# Residue replacements in a nanobody against a bacterial monooxygenase

The target was the antibiotic biosynthesis monooxygenase from Sphingobacteriaceae.

Target sequence: MTAGIASAQTKDQITRIAKIEVDPAQLTSYTAALREQMNAAIKLEPGVLTYYAVADKLHPEKITILEIYASQAAYESHIQTAHFKKYKATVEHMVKSLELTNVDVVGIAKKPGL

Starting nanobody, numbered sequentially along the chain: QVQLQESGGGLVQAGSSLRLACAATGSNSIINTMGWYRQAPGKQRGMVAIITYEGKTYYADSVKGRFTISRDNAKNTVYLQMNSLKPEDTATYYCHALTIRSTVNREIDLFYWGQGTQVTVSS

This is the structural model for those sequences.
């Protein structure tokens, strides 16, 4: 069920680019944990709108994730979920760095079914 | 670039104490969080204790009341006092450090790990 923003006209979406550098020796384990968390978030949290993760072709330990949340409150709820906490605990020793950058959406175009 | 060096591990009998130390070098700024994680063979690495620059501490349930974490900010050194050791505490103990740099729209977290020190508790 979507809670209405009844009288509000402001779009509150939060868009972030996460850049993660992973220990190459643990990349397979990291990628598995990431996929599990991304799938759970999309399935279980109405406020998690987009997760799209890519790896640099020459340096696959460098991962970039586009994250879109419906609101600041949705983001705050997301980081309190069991699946997010499990992911963070699992991968903390696999990550060398994390950079989070707030960005604005210029546009989204995607074929249906992709 | 932060480098972490652990010391103080060893082989002890159950009920004994050990004190681990970890010195951080190469940091140009405050180290936001320092701590200790451990990994036994066949298990995932897990948090034991962490301490913030301001002195706030967090412990795994399995070590509360037995282990005490502290830090010396002037020396960039974190300590773990481990009392009443049990065979279940046997693991490689890793020093951990986290630095956080935030600007208006960006946050950068850097995660540092030591090479590990072995703690073995015999029954």

All structures and outcomes described here were predicted by computation, and none was measured.

1. The first round combined L110P and F111V in the nanobody's CDR3. L110 had rested against target S97, while F111 lay across target V95, K96 and S97 and made a backbone hydrogen bond to K96. Predicted binding was greatly reduced, and the starting design remained the parent sequence. No reliable complex emerged. Proline may have distorted the backbone, and valine offered less packing surface.

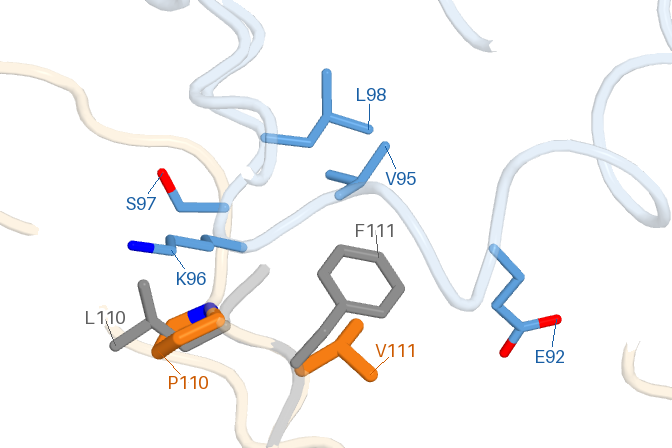
L110P and F111V, overlaid on the parent's pose near target V95, K96 and S97, with old side chains gray, new ones orange and target residues blue. Only one of the repeated predictions is pictured each time, with dashes for its possible hydrogen bonds; some don't hold up in repeat predictions, and the text doesn't count them.

2. N105S and E107D shortened two residues whose backbones had hydrogen-bonded to target N102 and L100, respectively. The N105 side chain had also bonded to the backbone of N102. The variant ranked far lower. It could not be placed on the target with confidence, so the cause remained unclear.

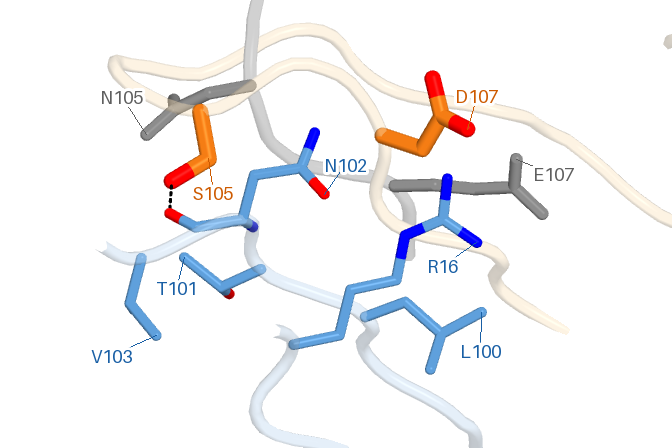
N105S and E107D beside target L100, T101 and N102.

3. E107W put a large ring on the backbone partner of target L100, and F111L removed the ring that covered target V95 to S97. The pair was expected to hurt severely. No dependable binding arrangement was found, and either the added bulk or the lost packing could have been responsible.

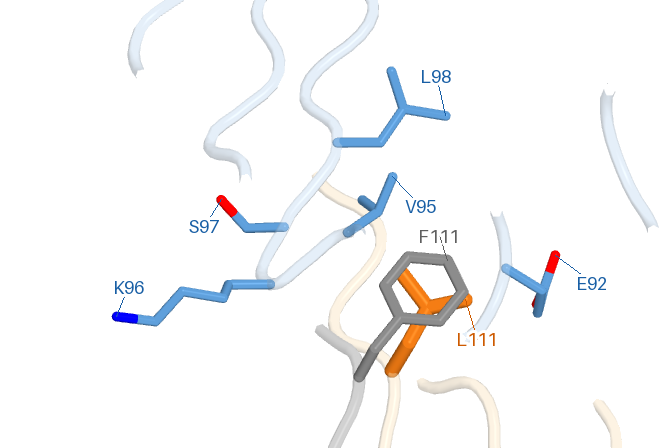
F111L near target V95, K96 and S97.

4. F111L was next paired with E107H, again altering the contacts with target V95 to S97 and L100. Predicted binding was reduced. Both backbone bonds survived and H107 leaned on target L100, but L111 lost the packing of phenylalanine, a likely source of the decline. Comparison with round 3 suggested that position 107 tolerated histidine better than tryptophan.

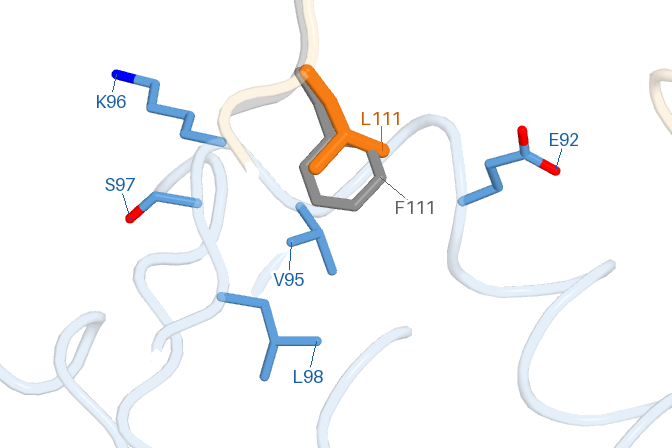
F111L with target E92 and V95 to L98.

5. R106Y and F111W introduced two large aromatic residues. R106 had formed a salt bridge with target E99 and a hydrogen bond with target T101, while F111 covered target V95 to S97. This design fell far below the parent sequence. It gave no trustworthy complex, leaving the loss of the charge pair as only one possible reason.

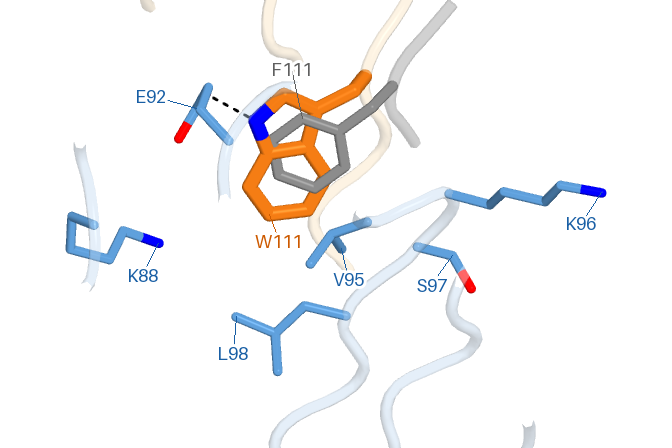
F111W among target K88, E92 and V95 to L98.

6. R106Y, I108T and F111H changed both residues that touched target E99, along with the ring over target V95 to S97. Predicted binding dropped sharply. The position of the nanobody was uncertain, and the loss could not be traced to one replacement.

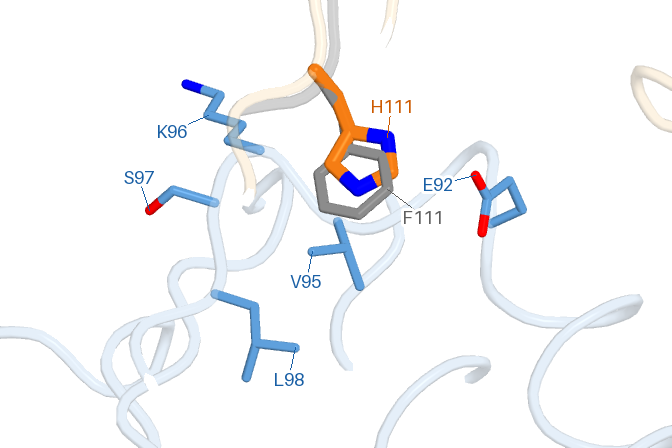
F111H near target E92, V95 and S97.

7. R106K and I108T altered the same two neighbors of target E99, and D109I replaced an aspartate that lay against target L98 and bonded to its backbone. The variant ranked higher and became the parent sequence. K106 still touched E99, though without the salt bridge or the bond to target T101, and T108 only grazed the target. I109 kept both contacts with L98. A hydrophobic side chain plausibly suited that leucine better than a carboxylate, but the three effects were not separated.

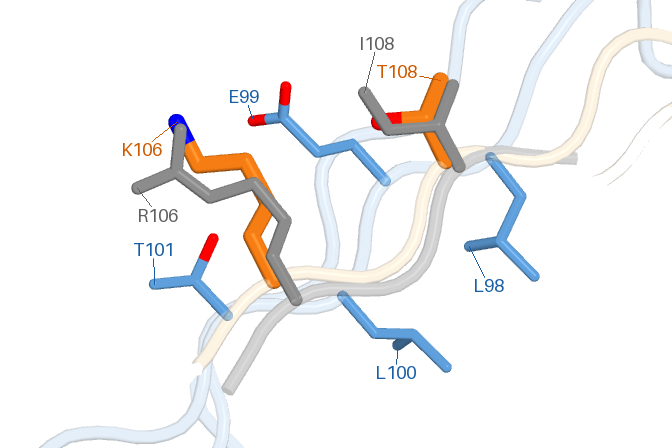
R106K and I108T opposite target L98 to T101.

8. N105Q lengthened the amide that bonded to the backbone of target N102, and F111W enlarged the ring over target V95 to S97. Together they were expected to hurt. W111 exchanged packing against target K96 for target L98, and binder K106 gained a salt bridge to target E99. Q105 touched target T101 and kept its backbone pairing but lost the side-chain bond, which may have outweighed those gains.

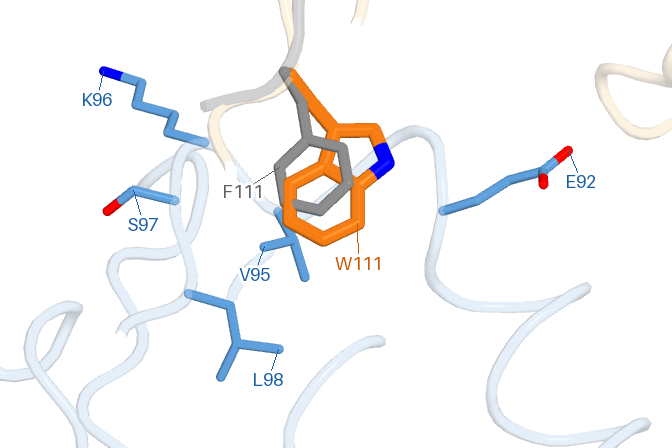
F111W beside target V95, S97 and L98.

9. K106T replaced the lysine resting on target E99, while F111Y added a hydroxyl to the ring over target V95 to S97. Predicted binding was essentially unchanged, and neither replacement was kept. T106 still touched E99 and hydrogen-bonded to target T101. Y111 traded packing on target K96 for target E92, which binder W113 also reached. A positive charge at 106 thus seemed dispensable in this setting.

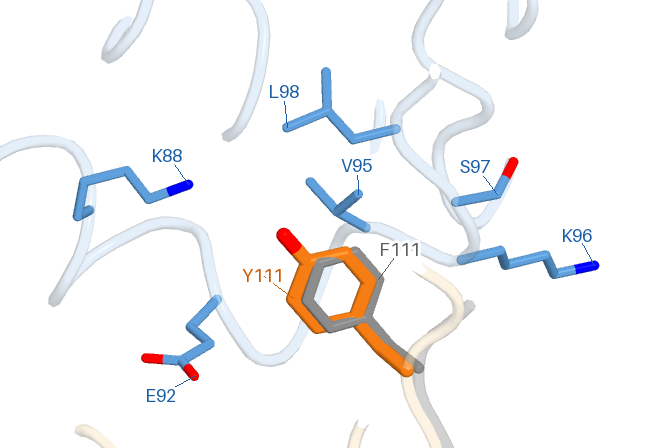
F111Y with target K88, E92, V95 and S97.

10. F111W, at the contact with target V95 to S97, was combined with Y58K, at a CDR2 position that had no persistent target contact. The design ranked about level with the parent sequence, which was retained. K58 likewise made no lasting contact, and W111 packed as in round 8. Tryptophan therefore appeared roughly neutral here, casting suspicion on N105Q in that earlier round.

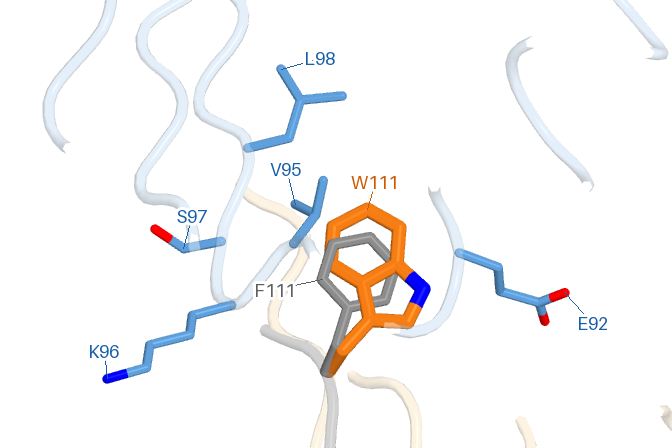
F111W alongside target V95 to L98.

11. T33I in CDR1 accompanied N105Q and F111W. T33 had no stable target contact, whereas N105 engaged target N102 and F111 covered target V95 to S97. The combination ranked lower. I33 added no contact, and the other changes repeated those of round 8, including the lost side-chain bond to N102 that probably contributed to both results.

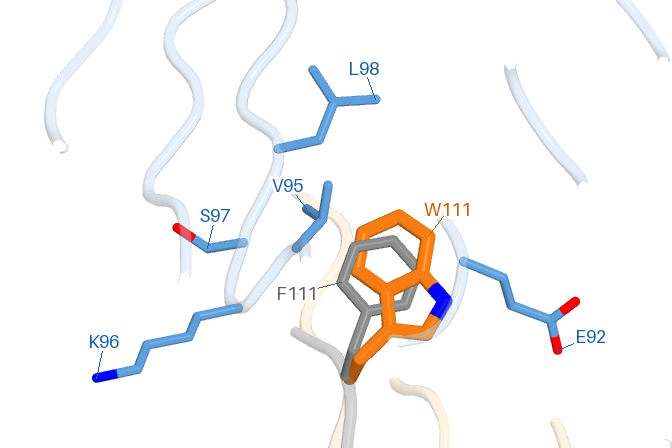
F111W near target E92, V95, S97 and L98.

12. N105Q and L110N changed the residues touching target N102 and S97. Predicted binding was reduced. Q105 held only the backbone pairing with N102, and N110 merely brushed target K96 and S97. A new salt bridge from binder K106 to target E99 apparently did not compensate for these losses.

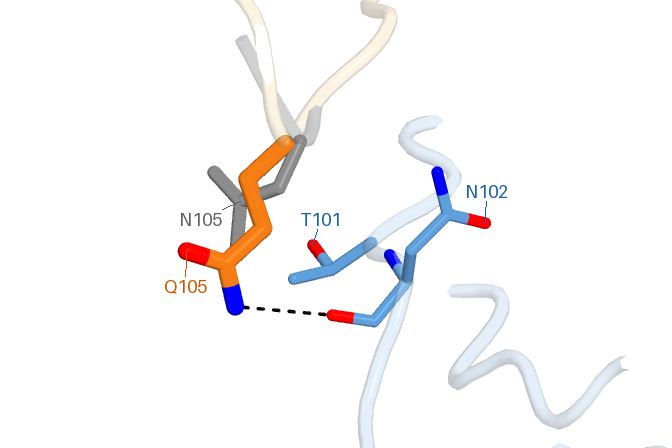
N105Q beside target T101 and N102.

13. E107M, I109G and F111L altered the backbone partners of target L100, L98 and K96. I109 and F111 had also supplied side-chain packing. The variant ranked far lower. No convincing complex was obtained. Glycine may have loosened the paired strand while two packing surfaces shrank at once.

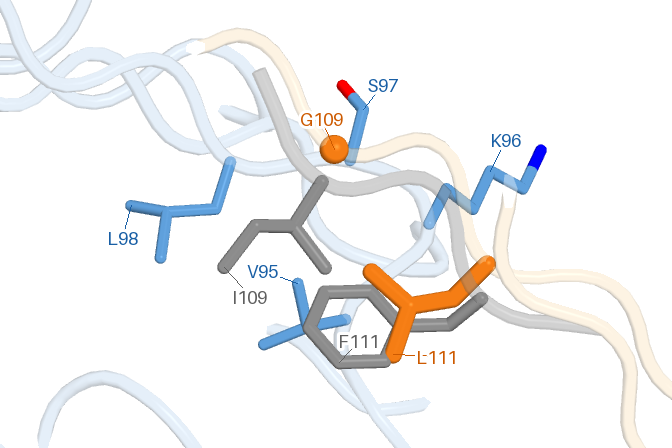
I109G and F111L opposite target V95 to L98.

14. N105R, I109M and L110D replaced residues in contact with target N102, L98 and S97. A large reduction in predicted binding followed. M109 reached both L98 and L100 of the target, and binder K106 and W113 gained interactions with target E99 and E92. However, R105 lacked the side-chain bond to N102, D110 scarcely met the target, and binder F111 no longer packed against target K96. The losses at both ends of the strand probably dominated.

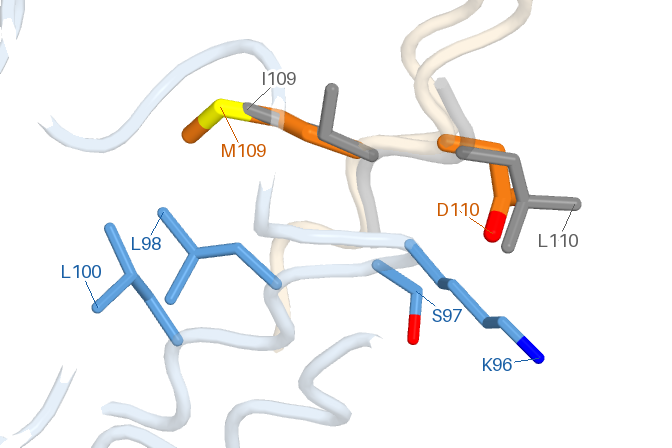
I109M and L110D with target K96, S97, L98 and L100.

15. K106M, T108Q and F111N changed the lysine on target E99, the threonine that grazed it, and the ring over target V95 to S97. The set was expected to hurt greatly. M106 touched target E99 and T101, Q108 hydrogen-bonded to E99, and N111 bonded to the backbone of V95. These additions seemed a poor exchange for the aromatic packing lost at 111.

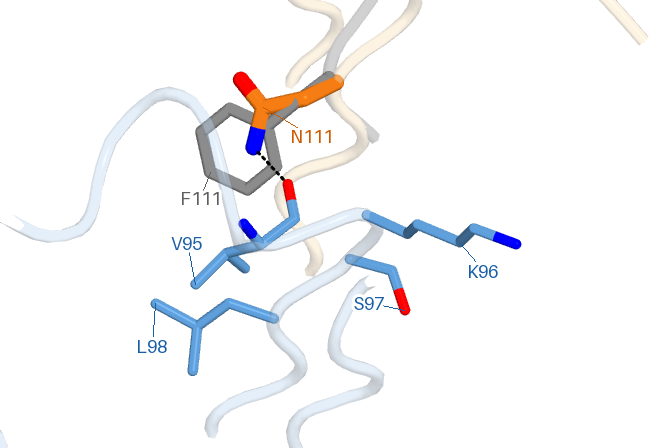
F111N beside target V95, K96 and S97.

16. L98N replaced the nanobody's own L98, which had no persistent target contact, and F111W enlarged the ring over target V95 to S97. Predicted binding improved, and both replacements entered the parent sequence. W111 now hydrogen-bonded to target E92 and packed against it and target V95 to L98, while N98 only skimmed E92. Binder Y37 moved from E92 to target H93, which binder R45 released. Binder H96 met E92, and K106 formed a salt bridge with target E99. Since earlier tryptophan variants had brought no gain, N98 may have provided the room or polarity for the indole to engage E92, although L98N was never tested alone.

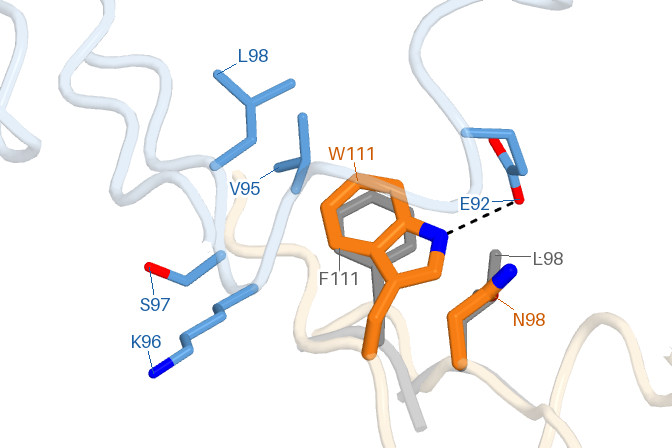
Binder replacements L98N and F111W near target E92 and V95 to L98.

17. V104P was combined with N105Q and L110N. V104 had no stable target contact, while N105 engaged target N102 and L110 touched target S97. Predicted binding was about the same, and the parent sequence stood. Q105 and N110 gave up side-chain contacts as in round 12, but the backbone of P104 gained a hydrogen bond to N102. That bond, or the altered interface around W111, may have offset the losses.

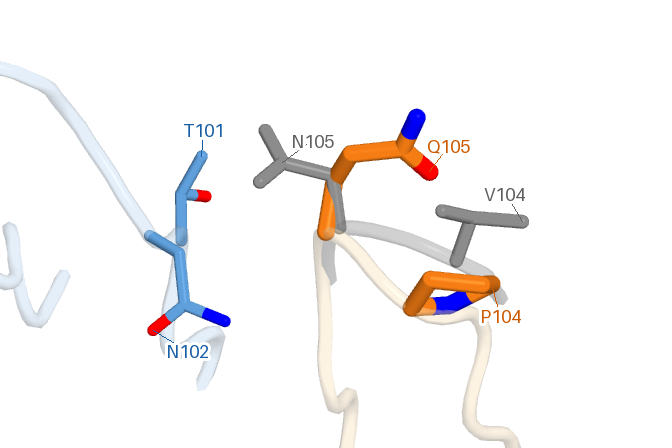
V104P and N105Q next to target T101 and N102.

The best design came from round 16 and carried L98N, R106K, I108T, D109I and F111W. It ranked far higher than the starting nanobody, and its interface was predicted with moderate confidence.

Final sequence: QVQLQESGGGLVQAGSSLRLACAATGSNSIINTMGWYRQAPGKQRGMVAIITYEGKTYYADSVKGRFTISRDNAKNTVYLQMNSLKPEDTATYYCHANTIRSTVNKETILWYWGQGTQVTVSS

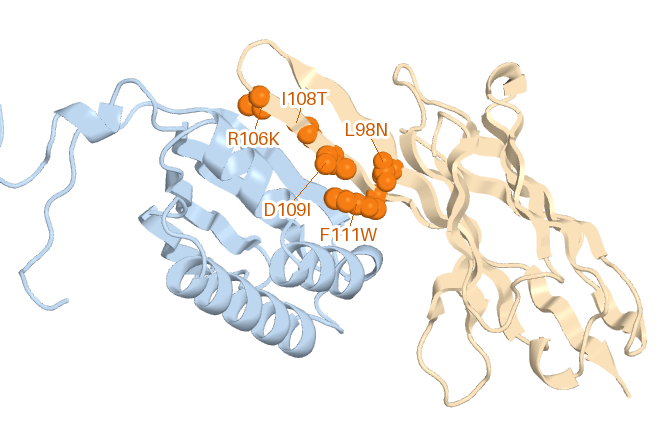
The final complex, with the target pale blue, the nanobody pale orange and the side chains that differ from the start as orange spheres.

The predictions favored a CDR3 running along the target's strand, with binder positions 105, 107, 109 and 111 pairing by backbone with target N102, L100, L98 and K96. Position 111 called for a large aromatic residue, best of all tryptophan accompanied by binder N98, where it reached target E92. Asparagine at 105, isoleucine at 109 and leucine at 110 supplied the favored side-chain contacts, and no variant that replaced E107 matched its parent. Lysine at 106 complemented target E99, although threonine was tolerated alongside Y111. Framework residues Y37 and W113 covered target H93.

The predictions disfavored combinations with a smaller residue at 111, tyrosine at 106, glycine at 109, or proline or aspartate at 110. Because every replacement was made in company with others, these preferences remained inferences about individual positions.